# Substitutions in a minibinder against a putative Se/S carrier protein

The target was the putative Se/S carrier protein-like domain-containing protein from the Terrabacteria group.

Target sequence: MREKTLKLIITFHTTAAAMAMEKICALRGLPGRLGPVPRSVTSDCGIAWWADPEERFLFETGEDFPEFEGIYEVLSYNS

Starting binder sequence: SKKKEIKLLKKKQKKAIKVIKRVLKEYKKREGIEVEMPNPDSDEDLEILEPLYDWAVDRGLLNDEDKVYFLQWFYVSDKLKKLLSQ

Predicted starting complex, target first:
């Protein structure tokens, strides 16, 4: 039986913003990765940044990120 | 219009399938493991897709356009299914 874990996802208005997030986080050593948006979350472009809930403050307090559409916590099989 | 949106989504879905199949073919060639195409109606099958994405990115197999098609496949497929069922 697979267990679901709580994950943080950040959605974007455009695919360009999502791609920029990947580059920014790699440059700054920030955690997370790109991934699909689960069906339970409405998204303009369907690509999200996946991280852990404990890391939320890094994305809420930082500067010079692309504009976020939303920040959500979701139950997911991927950890 | 709804008709034009469906046409666009079908095009994106077709391109996404091509990119994912190309990655699966390369995965079989390099790793010797045959992986079945994931079911886009199953959130559990994101578990299959995400490691393949990471594997392909790590090996430089996806440009930015292909990353988008790959990552949007579940979203595009779900949106298309909902529009077609109305």
């Amino acid at each position: 039986m697979r267990e679901k874990t709580l994950k943080l996802i950040i959605t974007f208005h455009t695919t360009a913003a999502a791609m920029a997030m990947e580059k920014i986080c790699a440059l700054r050593g920030l955690p997370g990765r790109l991934g699909p948006v689960p069906r339970s979350v409405t998204s303009d472009c369907g690509i999200a940044w996946w991280a852990d809930p404990e890391e939320r403050f890094l994305f809420e307090t930082g500067e010079d990120f692309p504009e976020f559409e939303g920040i959500y916590e979701v139950l997911s099989y991927n950890s | 219009s709804k008709k034009k949106e469906i046409k666009l989504l079908k095009k994106k879905q077709k391109k996404a399938i091509k990119v994912i199949k190309r990655v699966l073919k390369e995965y079989k060639k390099r790793e010797g493991i045959e992986v079945e195409m994931p079911n886009p109606d199953s959130d559990e099958d994101l578990e299959i897709l995400e490691p393949l994405y990471d594997w392909a990115v790590d090996r430089g197999l996806l440009n930015d356009e292909d990353k988008v098609y790959f990552l949007q496949w579940f979203y595009v497929s779900d949106k298309l299914k909902k529009l077609l069922s109305q």

All structures and binding changes were computed, and none was checked by experiment.

## 1. E34->P, Y75->E and D78->S

The first round changed binder loop residue E34, which had no lasting target contact, and Y75 and D78 in helix 3. Y75 hydrogen-bonded to the backbone of target S43 and D44 and lay against C45 and G46, while D78 touched target R39.

Computed binding went down, so the starting design remained the reference. E75 kept only target G46, S78 hydrogen-bonded to target R39, and P34 remained unengaged. The lost tyrosine contacts may have contributed, but the substitutions were not separated.

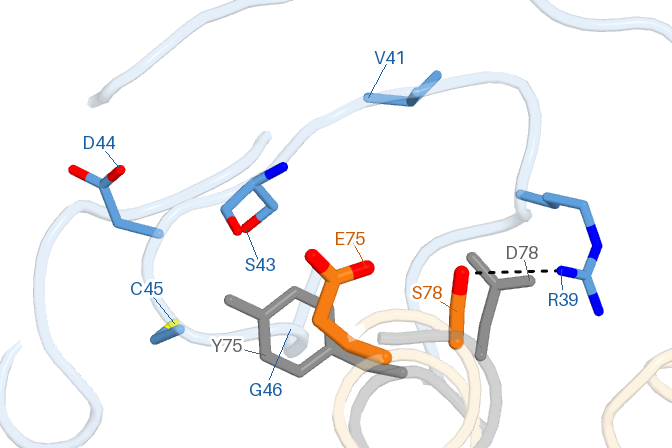
Y75->E and D78->S near target R39 and S43 to G46, with old side chains gray, new ones orange and target residues blue. Dashes in these pictures mark polar contacts in a single prediction; only those that persist from model to model count as bonds in the text.

## 2. D41->T, K67->Q and L71->K

Binder loop residue D41 had a backbone hydrogen bond with target R39. In helix 3, K67 touched target M19 and paired with E22, while L71 covered target L34, G35 and I47.

Predicted affinity decreased sharply, and the variant could not be reliably placed on the target. Burying a charge at position 71 or losing the K67 salt bridge could have been responsible.

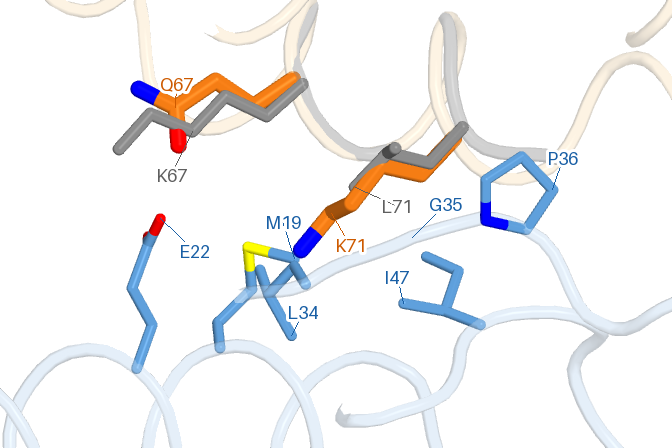
L71->K and K67->Q, overlaid on the earlier pose, near target M19, E22, L34 and I47.

## 3. L71->F

Binder L71, against target L34, G35 and I47, was replaced alone. Computed binding fell steeply. F71 retained those neighbors and added target P36, so the contacts did not explain the loss. The rigid ring may have been too bulky for the site.

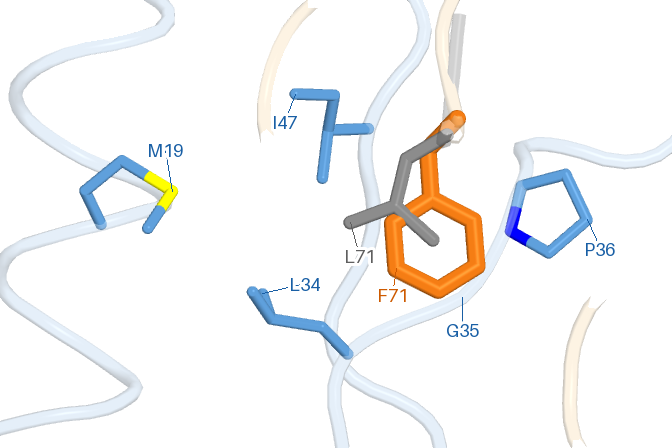
L71->F beside target M19, L34 to P36 and I47.

## 4. D54->N

In binder helix 2, D54 formed a salt bridge with R33 on a target strand. Its amide counterpart gave a large increase in predicted affinity, and this variant became the reference.

N54 both hydrogen-bonded to and rested against target R33. Binder D43, L71 and Y75 also gained packing with target R39, P36 and D44, respectively. A neutral group, cheaper to strip of water, may have let the surfaces settle together.

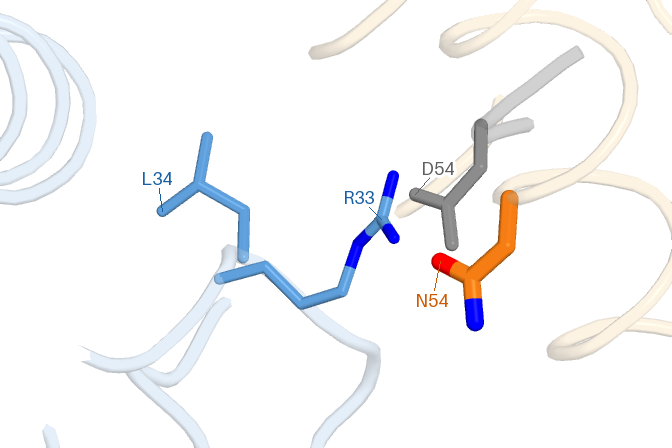
D54->N beside target R33 and L34.

## 5. L71->F

Phenylalanine was tried in the new reference, where binder L71 touched target L34, G35, P36 and I47. Computed binding again went far down. F71 lost target I47, and the salt bridge between binder D58 and target R33 disappeared, consistent with a ring too large to seat well.

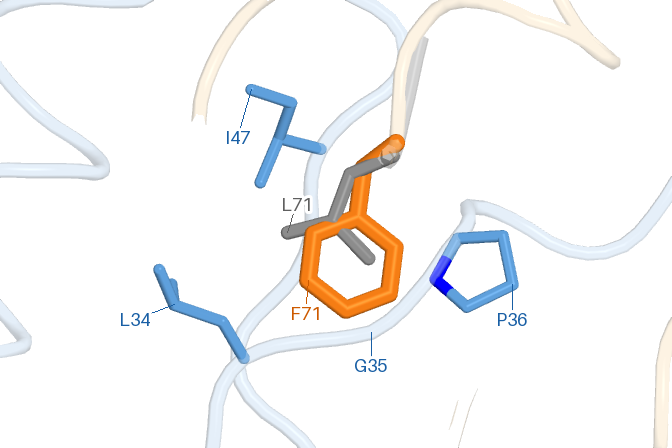
L71->F beside target L34 to P36 and I47.

## 6. Y53->M

Binder Y53, in helix 2, only grazed target E22 and L34. With methionine, predicted affinity decreased. M53 still brushed L34, but binder D43, L46 and E50 lost packing with target R39, P38 and P36, respectively. The ring may have helped position its helix.

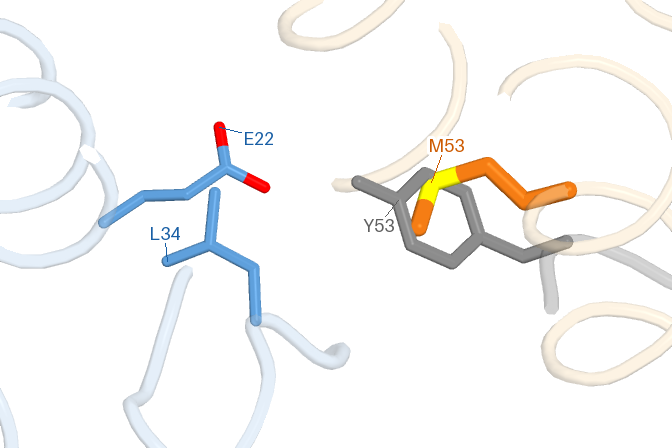
Y53->M near target E22 and L34.

## 7. D78->E

This substitution lengthened binder D78, a helix 3 salt-bridge partner of target R39. Computed binding was essentially unchanged, and aspartate was retained. E78 kept the bridge and added packing, suggesting that the flexible arginine accommodated either acid.

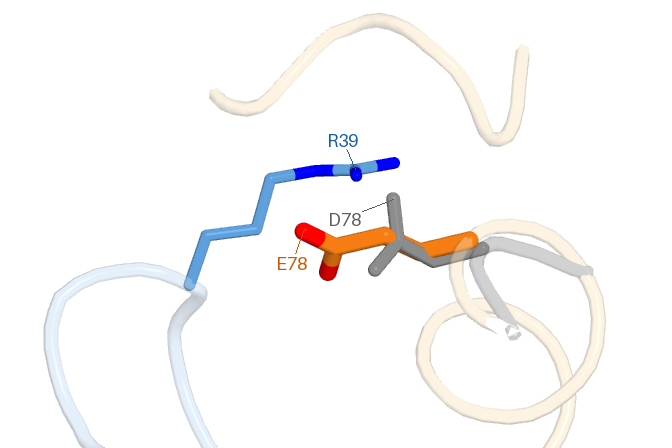
D78->E beside target R39.

## 8. L46->F

Binder L46, in helix 2, rested on target P36 and P38. Predicted affinity increased with phenylalanine, which was carried forward. F46 also reached target V37, while binder L49 and Y53 closed onto target P36 and L34. Fuller coverage of this nonpolar stretch probably outweighed packing lost elsewhere.

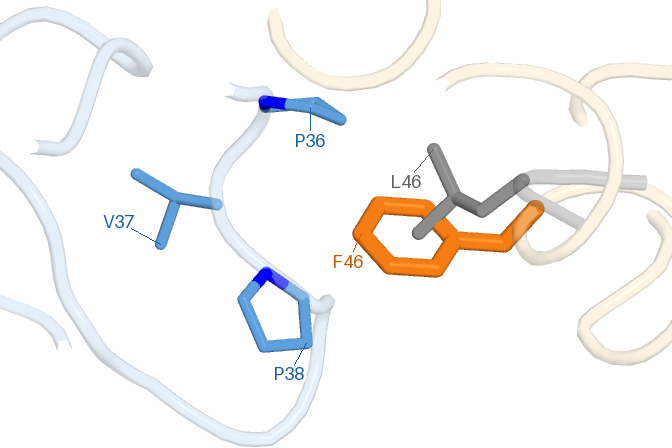
L46->F against target P36, V37 and P38.

## 9. Y75->H

Binder Y75 hydrogen-bonded to the target loop backbone at S43 and D44 and contacted C45 and G46. Histidine left computed binding about level and was not adopted. H75 kept all but the S43 bond, so the smaller ring apparently sufficed.

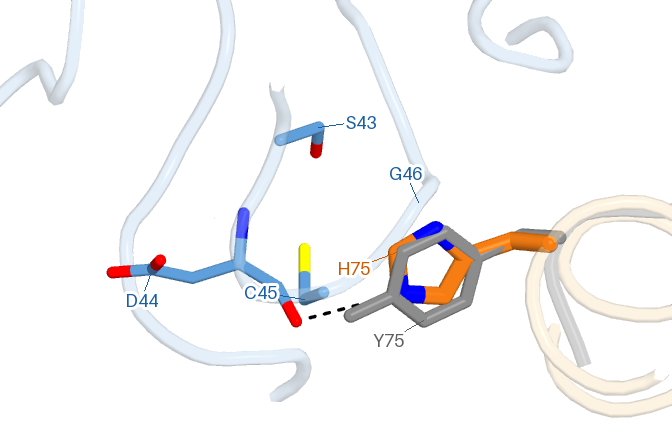
Y75->H beside target S43 to G46.

## 10. E47->D

In helix 2, binder E47 touched target Y77 and hydrogen-bonded to N78. Shortening it made little difference to predicted affinity, and the reference stood. D47 kept only the Y77 contact, implying that the bonds to N78 contributed little.

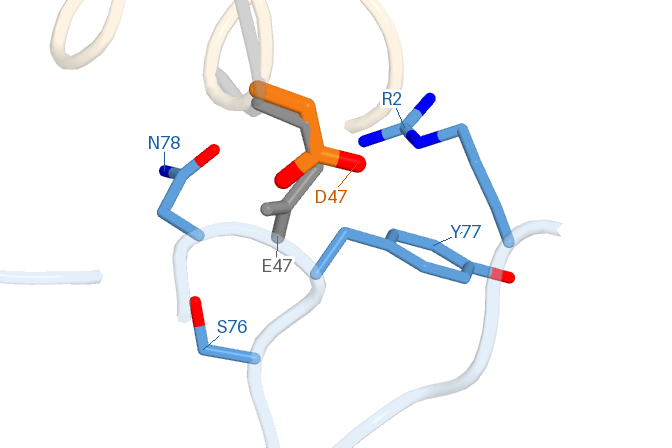
E47->D near target R2, Y77 and N78.

## 11. D64->I

Binder D64, in helix 3, touched target M19 and paired with K23, but also lay near the target's like-charged E22. Computed binding held steady with isoleucine, which was not kept. I64 only skimmed M19. Removing an attraction and a repulsion together may have had no net effect.

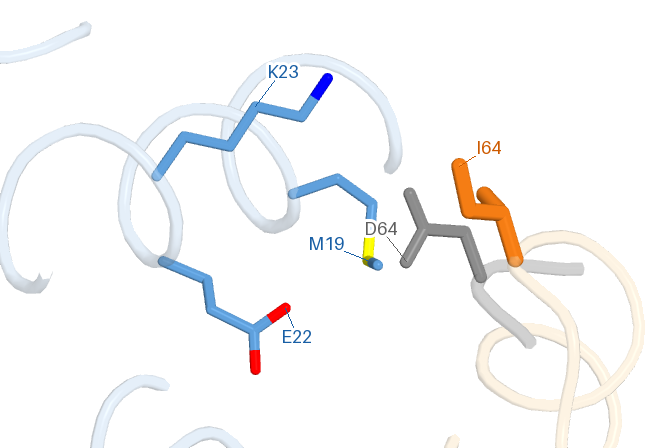
D64->I near target M19, E22 and K23.

## 12. Y75->Q

Glutamine replaced binder Y75, which lay along target S43 to G46. Predicted affinity stayed about the same, leaving the reference in place. Q75 touched target G46 and hydrogen-bonded to the S43 and G46 backbone. Binder Q72 and K79 gained hydrogen bonds to target T15 and D44, perhaps offsetting the lost ring.

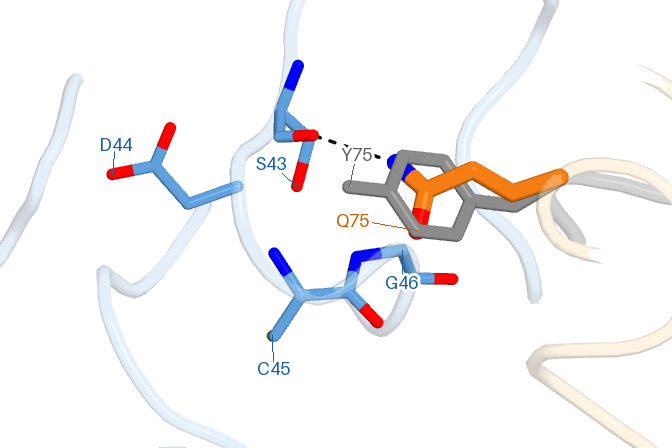
Y75->Q beside target S43 to G46.

## 13. L49->F

Binder L49, in helix 2, contacted target P36. Phenylalanine brought no appreciable change in computed binding and was set aside. F49 met the same proline, so its extra bulk apparently found little more to cover.

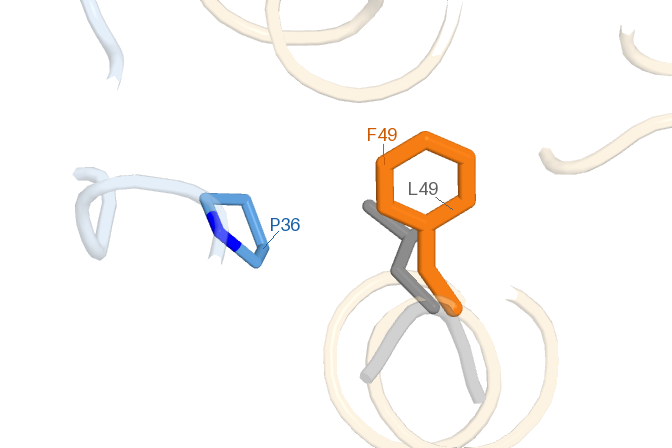
L49->F against target P36.

## 14. F46->V, L49->H and E50->H

These substitutions all lay in binder helix 2. F46 covered target P36 to P38, L49 touched target P36, and E50 sat loosely near target P36, W50, S76 and N78.

Computed binding went up, and all three entered the reference. H50 settled against target P36, W50 and N78, and H49 retained P36. V46 only brushed target N78, and binder N54 lost its hydrogen bond to target R33 while staying in contact. The ring at position 50 may have more than compensated, although no variant isolated it.

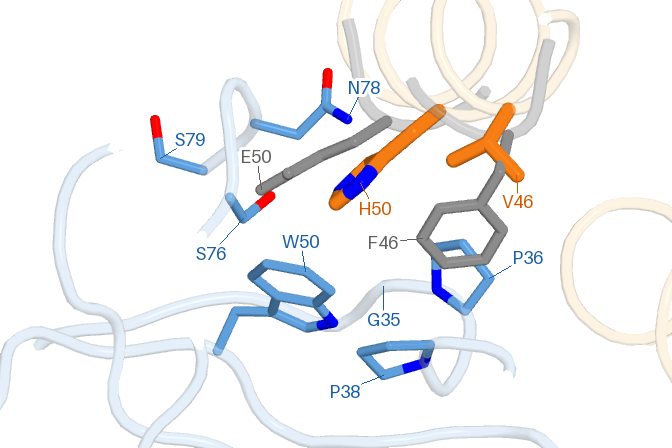
E50->H and F46->V near target P36, P38, W50 and N78.

## 15. N54->Q

Binder N54, resting against target R33, was lengthened by a methylene group. A large decrease in predicted affinity followed. Q54 scarcely met R33, binder H49 lost target P36, and binder E47 and H50 lost interactions with target N78. The longer amide probably disturbed the seating of helix 2.

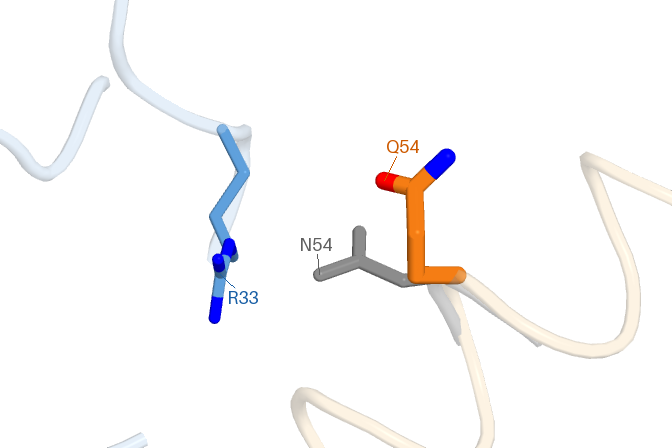
N54->Q near target R33, with the old binder overlaid on the new pose.

## 16. E47->F, H50->S and Q72->S

In binder helix 2, E47 paired with target R2 and contacted Y77 and N78, while H50 lay against target P36, W50 and N78. In helix 3, Q72 hydrogen-bonded to the target C45 backbone and touched I47.

Computed binding went down markedly. On the target, F47 kept only Y77, S50 grazed P36, and S72 kept only I47. Lost polar bonds and lost ring packing were both plausible causes.

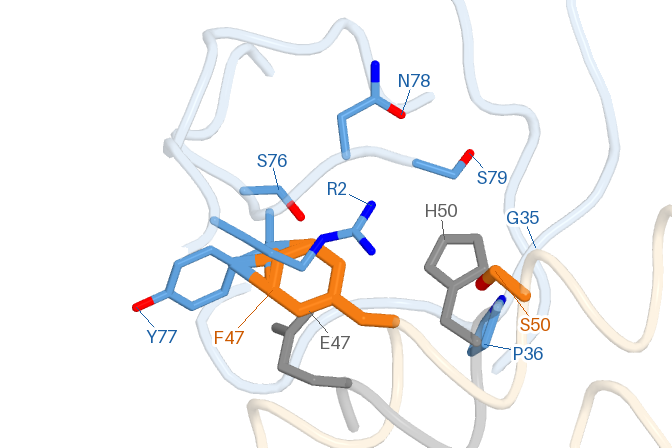
E47->F and H50->S near target R2, P36, Y77 and N78.

## 17. Y75->L

Binder Y75 hydrogen-bonded to the target D44 backbone and covered D44 to G46. Predicted affinity was similar with leucine, and tyrosine stayed. L75 touched target C45 and G46 without hydrogen bonding, suggesting that packing alone was enough here.

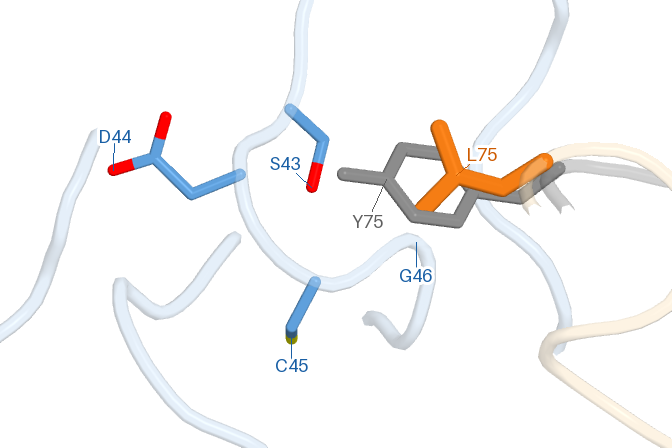
Y75->L beside target S43 to G46.

## Final design and target preferences

The best design came from round 14 and carried L46->V, L49->H, E50->H and D54->N. Its predicted affinity was far above that of the start, and its interface was modelled with confidence.

Final binder sequence: SKKKEIKLLKKKQKKAIKVIKRVLKEYKKREGIEVEMPNPDSDEDVEIHHPLYNWAVDRGLLNDEDKVYFLQWFYVSDKLKKLLSQ

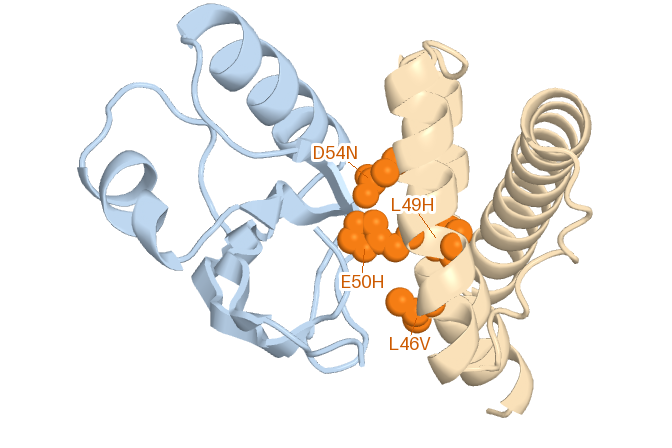
The final complex, with the target pale blue, the binder pale orange and side chains differing from the start as orange spheres.

The predictions favored a close fit along target R33 to P36, most clearly a short neutral amide at binder position 54 and leucine at 71. They also favored tyrosine over methionine at 53, and coverage around target P36 by either F46 or the combination of V46, H49 and H50. Around this core, binder D43 and D78 paired with target R39, E47 with target R2, D58 with target R33 and K67 with target E22, although the value of each bridge was not established.

Binder position 75 accepted tyrosine, histidine, glutamine or leucine, and single substitutions at 47, 49, 64 and 78 were neutral. The predictions disfavored aspartate or glutamine at 54 and phenylalanine at 71. They also disfavored the combinations that placed a charge at 71 or 75 or reduced 50 and 72 to serine.